The starting design was an antibody Fv modelled against a set of loops on serine acetyltransferase from Bacillus.

The target sequence: MNIGQNHSEKDVPTIGDHVWVGPGAKLFGDIYIANHISIGANAVVNRSFHEEQIVIAGVPAQGKRKKSPFFMKAPDKKE

The starting heavy chain (HC) and light chain (LC): VH: DVQLQESGPSLVKPSQTLSLTCSVTGDSITSGQWSWIRKFPGNRLEYMGFVNRSGKTYYNPSLKSRISITRDTSKNQYYLDLNSVTTEDTATYYCANRGLSYWGQGTLVTVSA VL: DIVLTQSPATLSVTPGNSVSLSCRASQSIGGEVHWYQQKSHESPRLLIKYANELESGIPSRFSGSGSGTDFTLSINSVETEDFGMYFCQQPRSKFFTFGGGTKLEIK

The predicted pose of the binder on its target:
């Protein structure tokens, strides 16, 4: 299954692999949802979430972790 | 810590394929998401596409399916192929992570006969 | 596509003075704008994330503000090293877009 392949259609969300979508969640627009994200029930997702393995929830959806999910290097920071 | 460096030819003829390599050091390529961006003469920037951590690729529709991004995890490199180039593809090409916090130095590619 | 319009195209300033650079989005993007500096022959450098979050290592004379459609990058007491191009960028959509840039030059 290739959700999130190169998609030429406008205003259609691209959902990465292993994303859990809670009941009643709504996704809008030309956005990207990174792999391994969990979307809470009834969440309204109107922006991209680039960081993997986070929980997003609420109206509008917010991440439950960092405000800045753009660093792909976050796993490489000293633990 | 993470460093990116573009390499490839600086001159490409129209109708050919523009092929570039980004070498990544300081992190495993499978630990990140990686982008190609280009800057045209006149300072217009265009986000071309990216590859995610599982190797799946996403391309800007503005490139009309001429783009291919691949990676070689054993060499810690990822690649841009842009098919059927014209002089309008003349630009400085950058590799960068998805969050655009790490950029290569950029490489100017001129498309001319 | 989300279009980002930067103004002015060129801003001339004497070192020591303060400036503000504008970025306007074609639709509301919340606080989702990043700012970059690019000096001649260099790659872009991330300055500000999410409208107002200063990147580590960036001097505190840089700051950002705004939400919705109108965003501002401010530089208090411009130094000679600050001259160059400044771009805004939105990460809200799957494929990012950039403003056309503001050139900051010495008066």
């Amino acid at each position: 299954m290739n959700i999130g392949q190169n998609h030429s259609e406008k205003d259609v969300p691209t959902i990465g692999d292993h994303v859990w979508v809670g009941p009643g969640a709504k996704l809008f627009g030309d956005i990207y949802i990174a792999n391994h994200i969990s979307i809470g029930a009834n969440a309204v997702v109107n922006r991209s979430f680039h960081e993997e393995q986070i929980v997003i929830a609420g109206v509008p959806a917010q991440g439950k972790r960092k405000k800045s999910p753009f660093f792909m290097k976050a796993p490489d920071k000293k633990e | 810590d993470v460093q990116l460096q573009e390499s490839g030819p600086s001159l490409v003829k129209p109708s050919q394929t523009l092929s570039l390599t980004c070498s990544v050091t300081g992190d495993s390529i499978t630990s990140g998401q990686w982008s190609w961006i280009r800057k045209f003469p006149g300072n217009r920037l265009e986000y071309m596409g990216f590859v995610n951590r599982s190797g799946k690729t996403y391309y800007n529709p503005s490139l009309k399916s001429r783009i291919s991004i691949t990676r070689d995890t054993s060499k810690n490199q990822y690649y841009l192929d842009l098919n059927s180039v014209t002089t309008e593809d003349t630009a400085t090409y950058y590799c960068a992570n998805r969050g655009l916090s790490y950029w290569g130095q950029g490489t100017l590619v001129t498309v001319s006969a | 596509d989300i279009v980002l319009t930067q103004s002015p195209a060129t801003l001339s300033v004497t070192p020591g003075n303060s400036v503000s650079l504008s970025c306007r989005a074609s639709q509301s993007i919340g606080g989702e704008v990043h700012w970059y500096q690019q000096k001649s022959h260099e790659s872009p450098r991330l300055l500000i994330k999410y409208a107002n979050e200063l990147e580590s290592g960036i001097p505190s004379r840089f700051s950002g503000s705004g939400s919705g459609t109108d965003f501002t990058l401010s530089i208090n007491s411009v130094e000679t090293e600050d001259f160059g191009m400044y771009f805004c960028q939105q990460p809200r959509s799957k494929f990012f877009t950039f403003g056309g840039g503001t050139k900051l030059e010495i008066k």

Numbering runs sequentially along each chain. All structures and binding changes here were computed, and none was measured.

HC CDR2 lay against target T14, Y32, N35 and E52. LC CDR3 ran alongside target N46 to S48 and reached across to D30, while LC E32 paired with target R47. Both chains converged on target H50.

The first trial changed K to R at HC position 56, in CDR2. Against the baseline, the best design so far, predicted binding was a tie. The lysine had only grazed target D17, whereas arginine packed against it and formed a salt bridge. The pose shifted too, and the new charge pair brought no evident benefit, so the mutation was not kept.

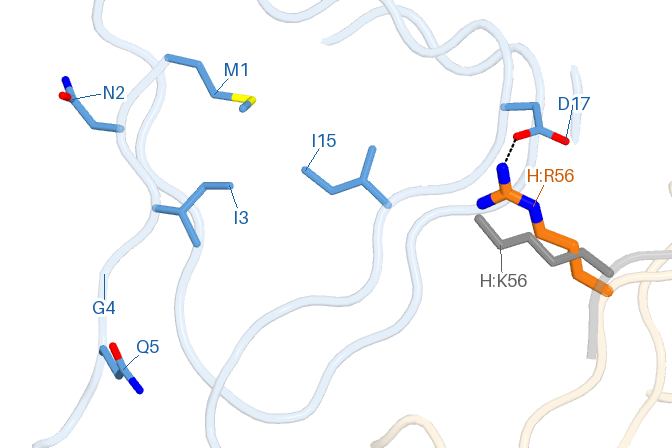
K to R at HC position 56 near target I15 and D17, with the old side chain gray, the new one orange and target residues blue. These views use one predicted model apiece and draw its polar contacts as dashes; the description keeps to bonds found in a majority of the models.

Trial 2 changed Y to R at HC position 59, also in CDR2, and this seemed to leave predicted affinity where it was. Neither residue touched the target consistently. The pose moved, bringing other HC residues against target F70 and M72, but the baseline stood.

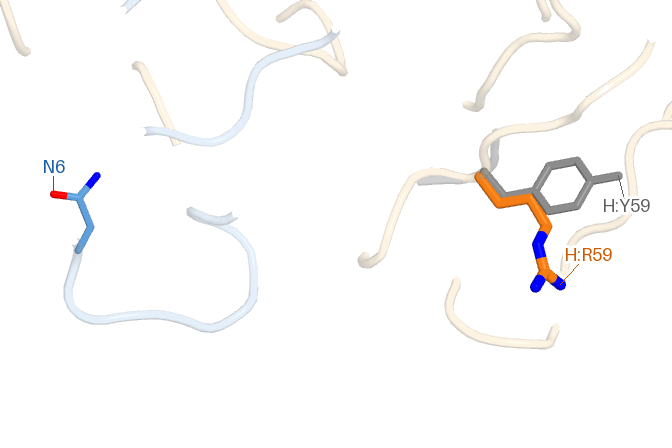
Y to R at HC position 59, shown with target N6.

In trial 3, R to V at HC position 53 was expected to weaken binding. This CDR2 arginine had packed against target E52 and formed a salt bridge with it. Valine kept only the packing, in a shifted pose, probably leaving the carboxylate short of a polar partner. The mutation was dropped.

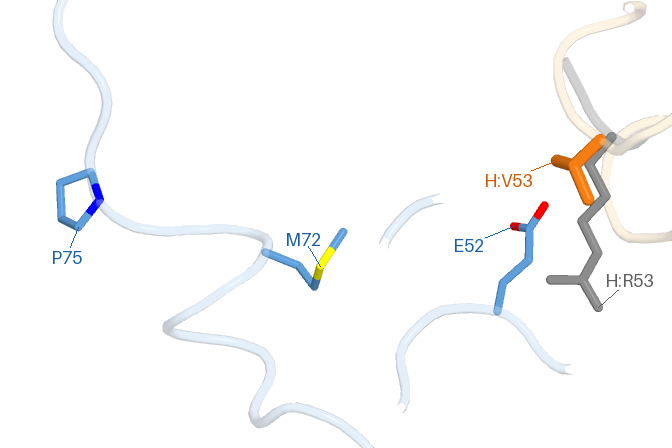
R to V at HC position 53, with target E52, M72 and P75.

Trial 4 set P to G at LC position 91 against the baseline, and the predicted advantage went to the baseline. Both residues hydrogen-bonded to target H50 through their backbone, and the shifted pose even added contacts with target R65 and M72. The contacts did not explain the loss, though glycine may have made CDR3 too flexible.

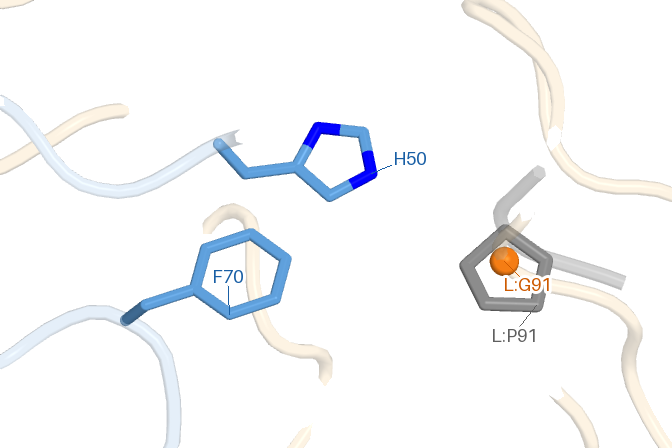
P to G at LC position 91, with target H50 and F70.

Trial 5 combined Q to I at HC position 33 with S to D at HC position 101. The pair appeared to lower predicted affinity and was discarded. In CDR1, the glutamine had hydrogen-bonded to the backbone of target H50, while isoleucine merely brushed target E52. In CDR3, aspartate met target F71 where serine had made no lasting contact. As the pose moved, HC S54 lost its bond to target N35. The missing hydrogen bonds were a plausible cause, but neither mutation could be singled out.

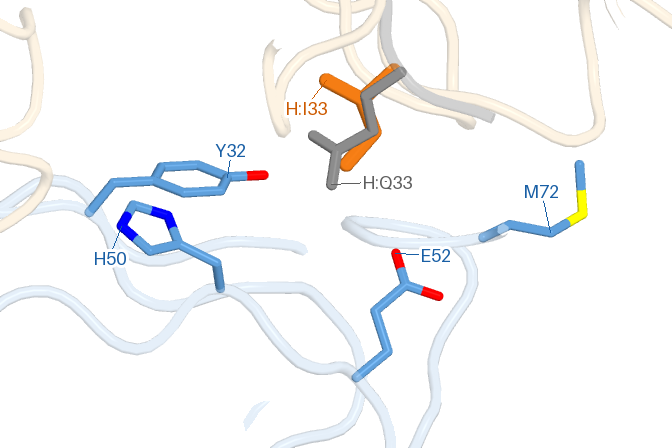
Q to I at HC position 33, with target Y32, H50 and E52.

In trial 6, F to Y at HC position 50 and Y to W at HC position 59 were together expected to weaken binding sharply. The phenylalanine had packed against target Y32, while position 59 had no regular partner. The variant could not be placed reliably on the target, so its contacts and the cause remained unknown. The baseline stayed.

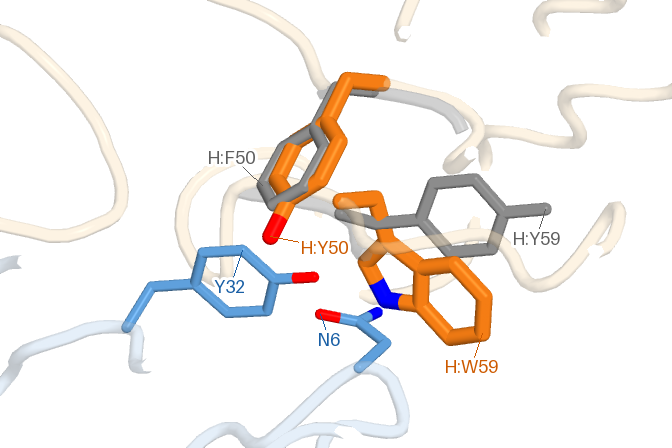
F to Y at HC position 50 and Y to W at HC position 59, overlaid on the earlier pose with target N6 and Y32.

Trial 7 compared E to D at LC position 32 with the baseline, and the predicted advantage went to the variant. Both acids, in CDR1, packed against target R47 and formed a salt bridge with it. The pose shifted, giving LC S93 a backbone hydrogen bond to target S48 while HC S54 let go of target N35. The shorter acid may have seated the light chain more snugly. This became the baseline.

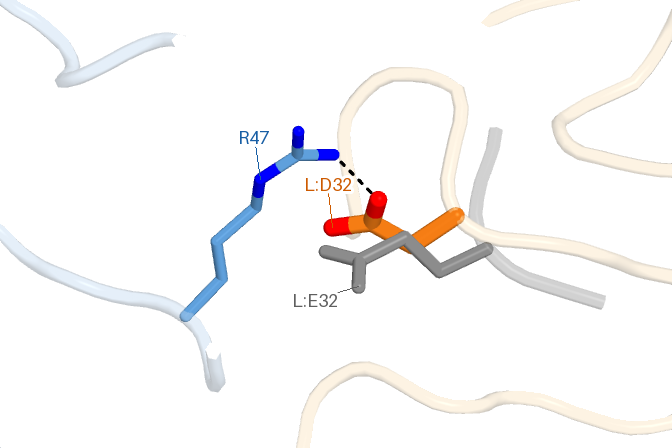
E to D at LC position 32, with target R47.

Trial 8 paired R to H at HC position 98 with P to H at LC position 91. Together they seemed to raise predicted affinity, and both were carried forward. These CDR3 positions kept their contacts with target H50: packing and a hydrogen bond from the HC, and a backbone hydrogen bond from the LC. The differences lay elsewhere in the shifted pose. HC Q33 gained a hydrogen bond to target Y32 and packing on E52, and HC S54 regained target N35. Meanwhile HC N52 lost its bond to target Y32, and LC R92 left target N46. The rearrangement may have helped, but neither histidine could be credited alone.

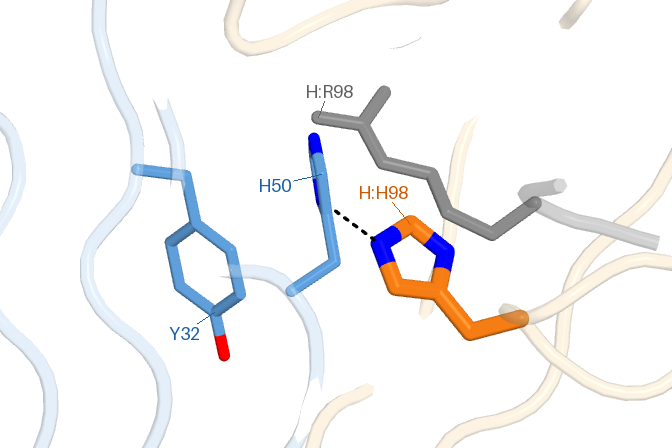
R to H at HC position 98, with target Y32 and H50.

In trial 9, R to F at LC position 92 was expected to leave binding as it was. Phenylalanine removed a positive charge close to target R47 while preserving the packing there and the backbone hydrogen bonds to target S48. This suggested that the main chain mattered more here than the charge. The arginine stayed.

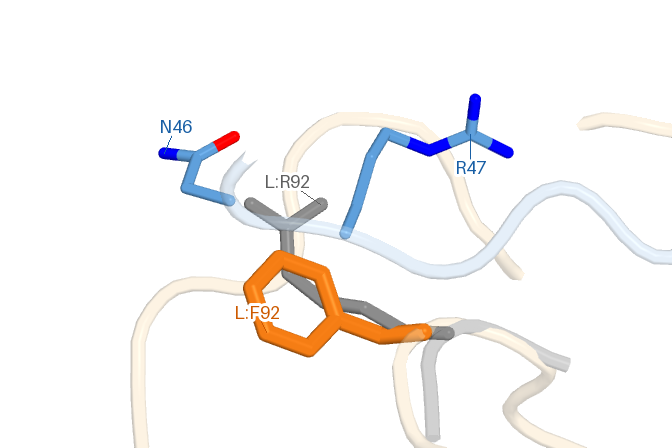
R to F at LC position 92, with target N46 and R47.

Trial 10 tested Q to L at HC position 33, and the prediction favored the baseline by a wide margin. Glutamine had hydrogen-bonded to target Y32 and the backbone of target H50, and packed against Y32 and E52. Leucine retained only the E52 packing, the pose moved, and HC S54 again lost target N35. Since leucine is similar in size, this single mutation pointed to the amide as the important feature.

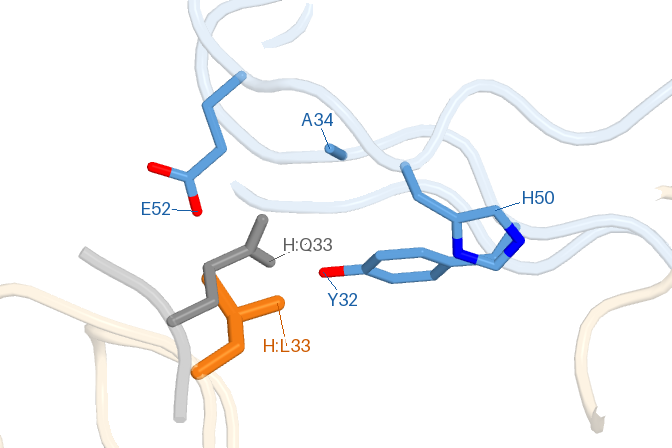
Q to L at HC position 33, with target Y32, A34, H50 and E52.

Trial 11 changed R to S at HC position 53, which appeared to raise predicted affinity. The packing and salt bridge with target E52 gave way to hydrogen bonds with both target N35 and E52. Taken with the earlier valine, this suggested that the site needed a polar partner, though not necessarily a charged one. The serine joined the baseline.

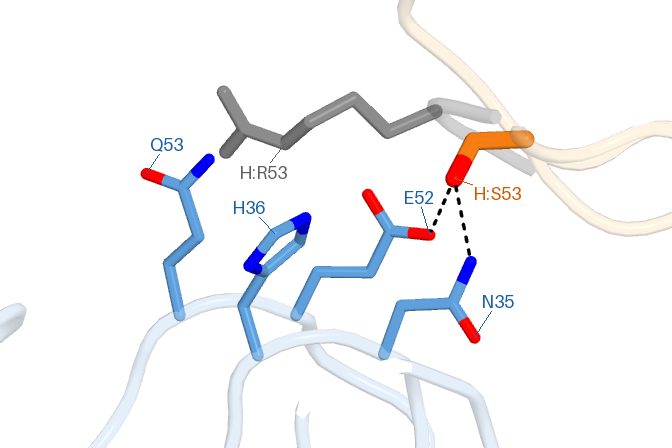
R to S at HC position 53, with target N35 and E52.

In trial 12, F to R at HC position 50 together with K to S at LC position 94 was expected to weaken binding greatly. Arginine replaced aromatic packing on target Y32 with a hydrogen bond. The CDR3 lysine had stretched across target T14, D30, I31 and Y32, hydrogen-bonding to T14 and, through its backbone, to D30 and S48. Serine only packed against Y32. The shifted pose traded several HC hydrogen bonds as well. Either mutation could have been responsible, and both were dropped.

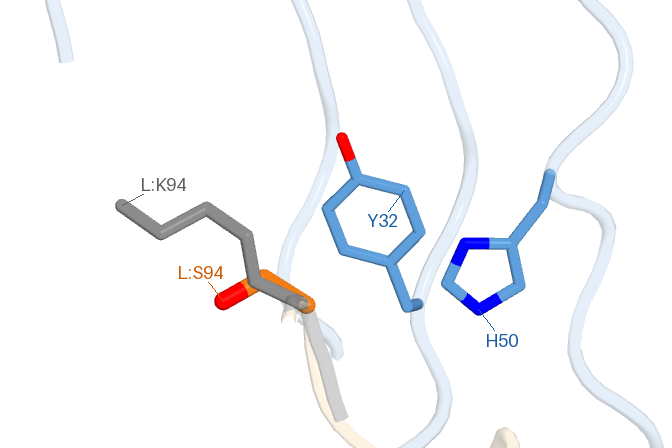
K to S at LC position 94, with target Y32 and H50 and the old binder overlaid on the new pose.

Trial 13 put Q to W at HC position 33 and F to Y at LC position 96 against the baseline, which held a large predicted advantage. Tryptophan packed against target Y32, A34 and E52 and hydrogen-bonded to E52, but lacked glutamine's bonds to Y32 and the H50 backbone. The pose moved, although the CDR3 tyrosine packed against target H50 just as phenylalanine had. The result fitted a need for the glutamine, without ruling out harm from the tyrosine.

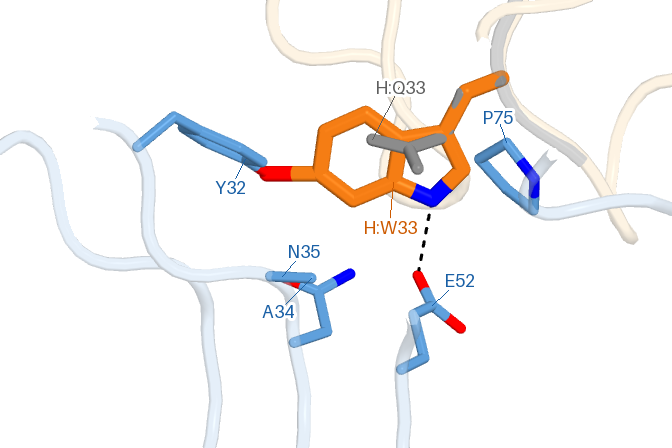
Q to W at HC position 33, with target Y32, A34 and E52 and the old binder overlaid on the new pose.

Trial 14 changed Y to L at HC position 58, seemingly leaving predicted affinity unchanged. Leucine packed against target T14 and Y32 as tyrosine had, so the ring appeared dispensable. HC K56 lost the salt bridge it had by then formed with target D17, and LC K94 exchanged packing on target Y32 for a bond to the V12 backbone. The tyrosine was retained.

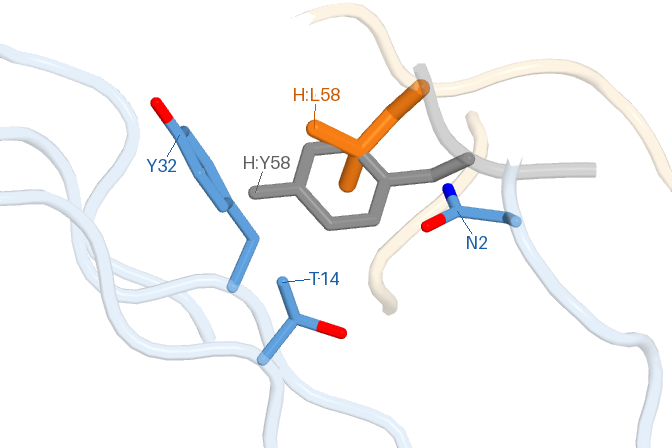
Y to L at HC position 58, with target T14 and Y32.

In trial 15, K to H at HC position 56 was expected to make no real difference to binding, and it was not kept. The salt bridge with target D17 became a hydrogen bond. As with arginine earlier, the exact kind of contact here seemed to matter little.

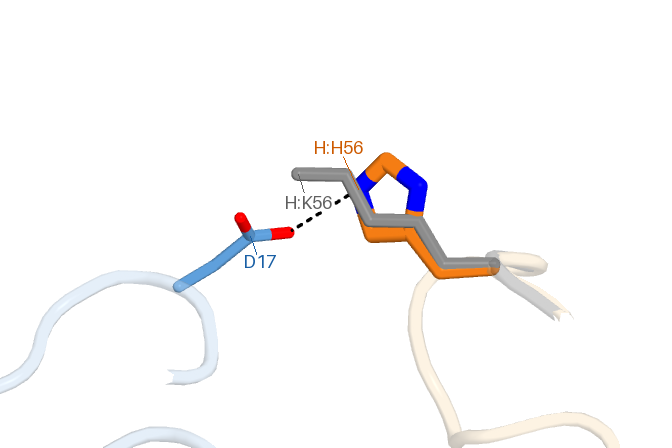
K to H at HC position 56, with target D17 and the old binder overlaid on the new pose.

The best design overall was therefore the one from trial 11. It carried R to S at HC position 53, R to H at HC position 98, E to D at LC position 32 and P to H at LC position 91. Its interface was modelled with confidence, and it was predicted to bind far better than the start.

The final sequences: VH: DVQLQESGPSLVKPSQTLSLTCSVTGDSITSGQWSWIRKFPGNRLEYMGFVNSSGKTYYNPSLKSRISITRDTSKNQYYLDLNSVTTEDTATYYCANHGLSYWGQGTLVTVSA VL: DIVLTQSPATLSVTPGNSVSLSCRASQSIGGDVHWYQQKSHESPRLLIKYANELESGIPSRFSGSGSGTDFTLSINSVETEDFGMYFCQQHRSKFFTFGGGTKLEIK

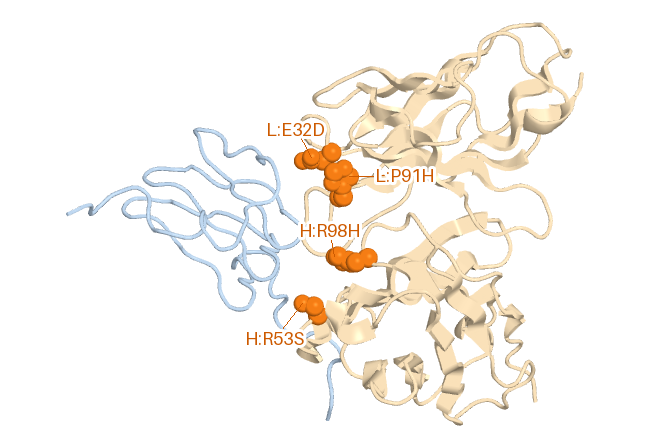
The final complex, with the target pale blue, the binder pale orange and the side chains that differ from the start as orange spheres.

For this target, the predictions favored glutamine at HC 33 to link target Y32 and H50, a small polar residue at HC 53 between target N35 and E52, and a short acid at LC 32 facing target R47. They favored histidines at HC 98 and LC 91, as a pair, around target H50. They also supported keeping the packing of HC F50, LC K94 and LC F96, although these were changed only alongside other mutations. HC 56, HC 58 and LC 92 tolerated the substitutes tried. The choices to avoid were hydrophobic replacements at HC 33, valine at HC 53 and glycine at LC 91.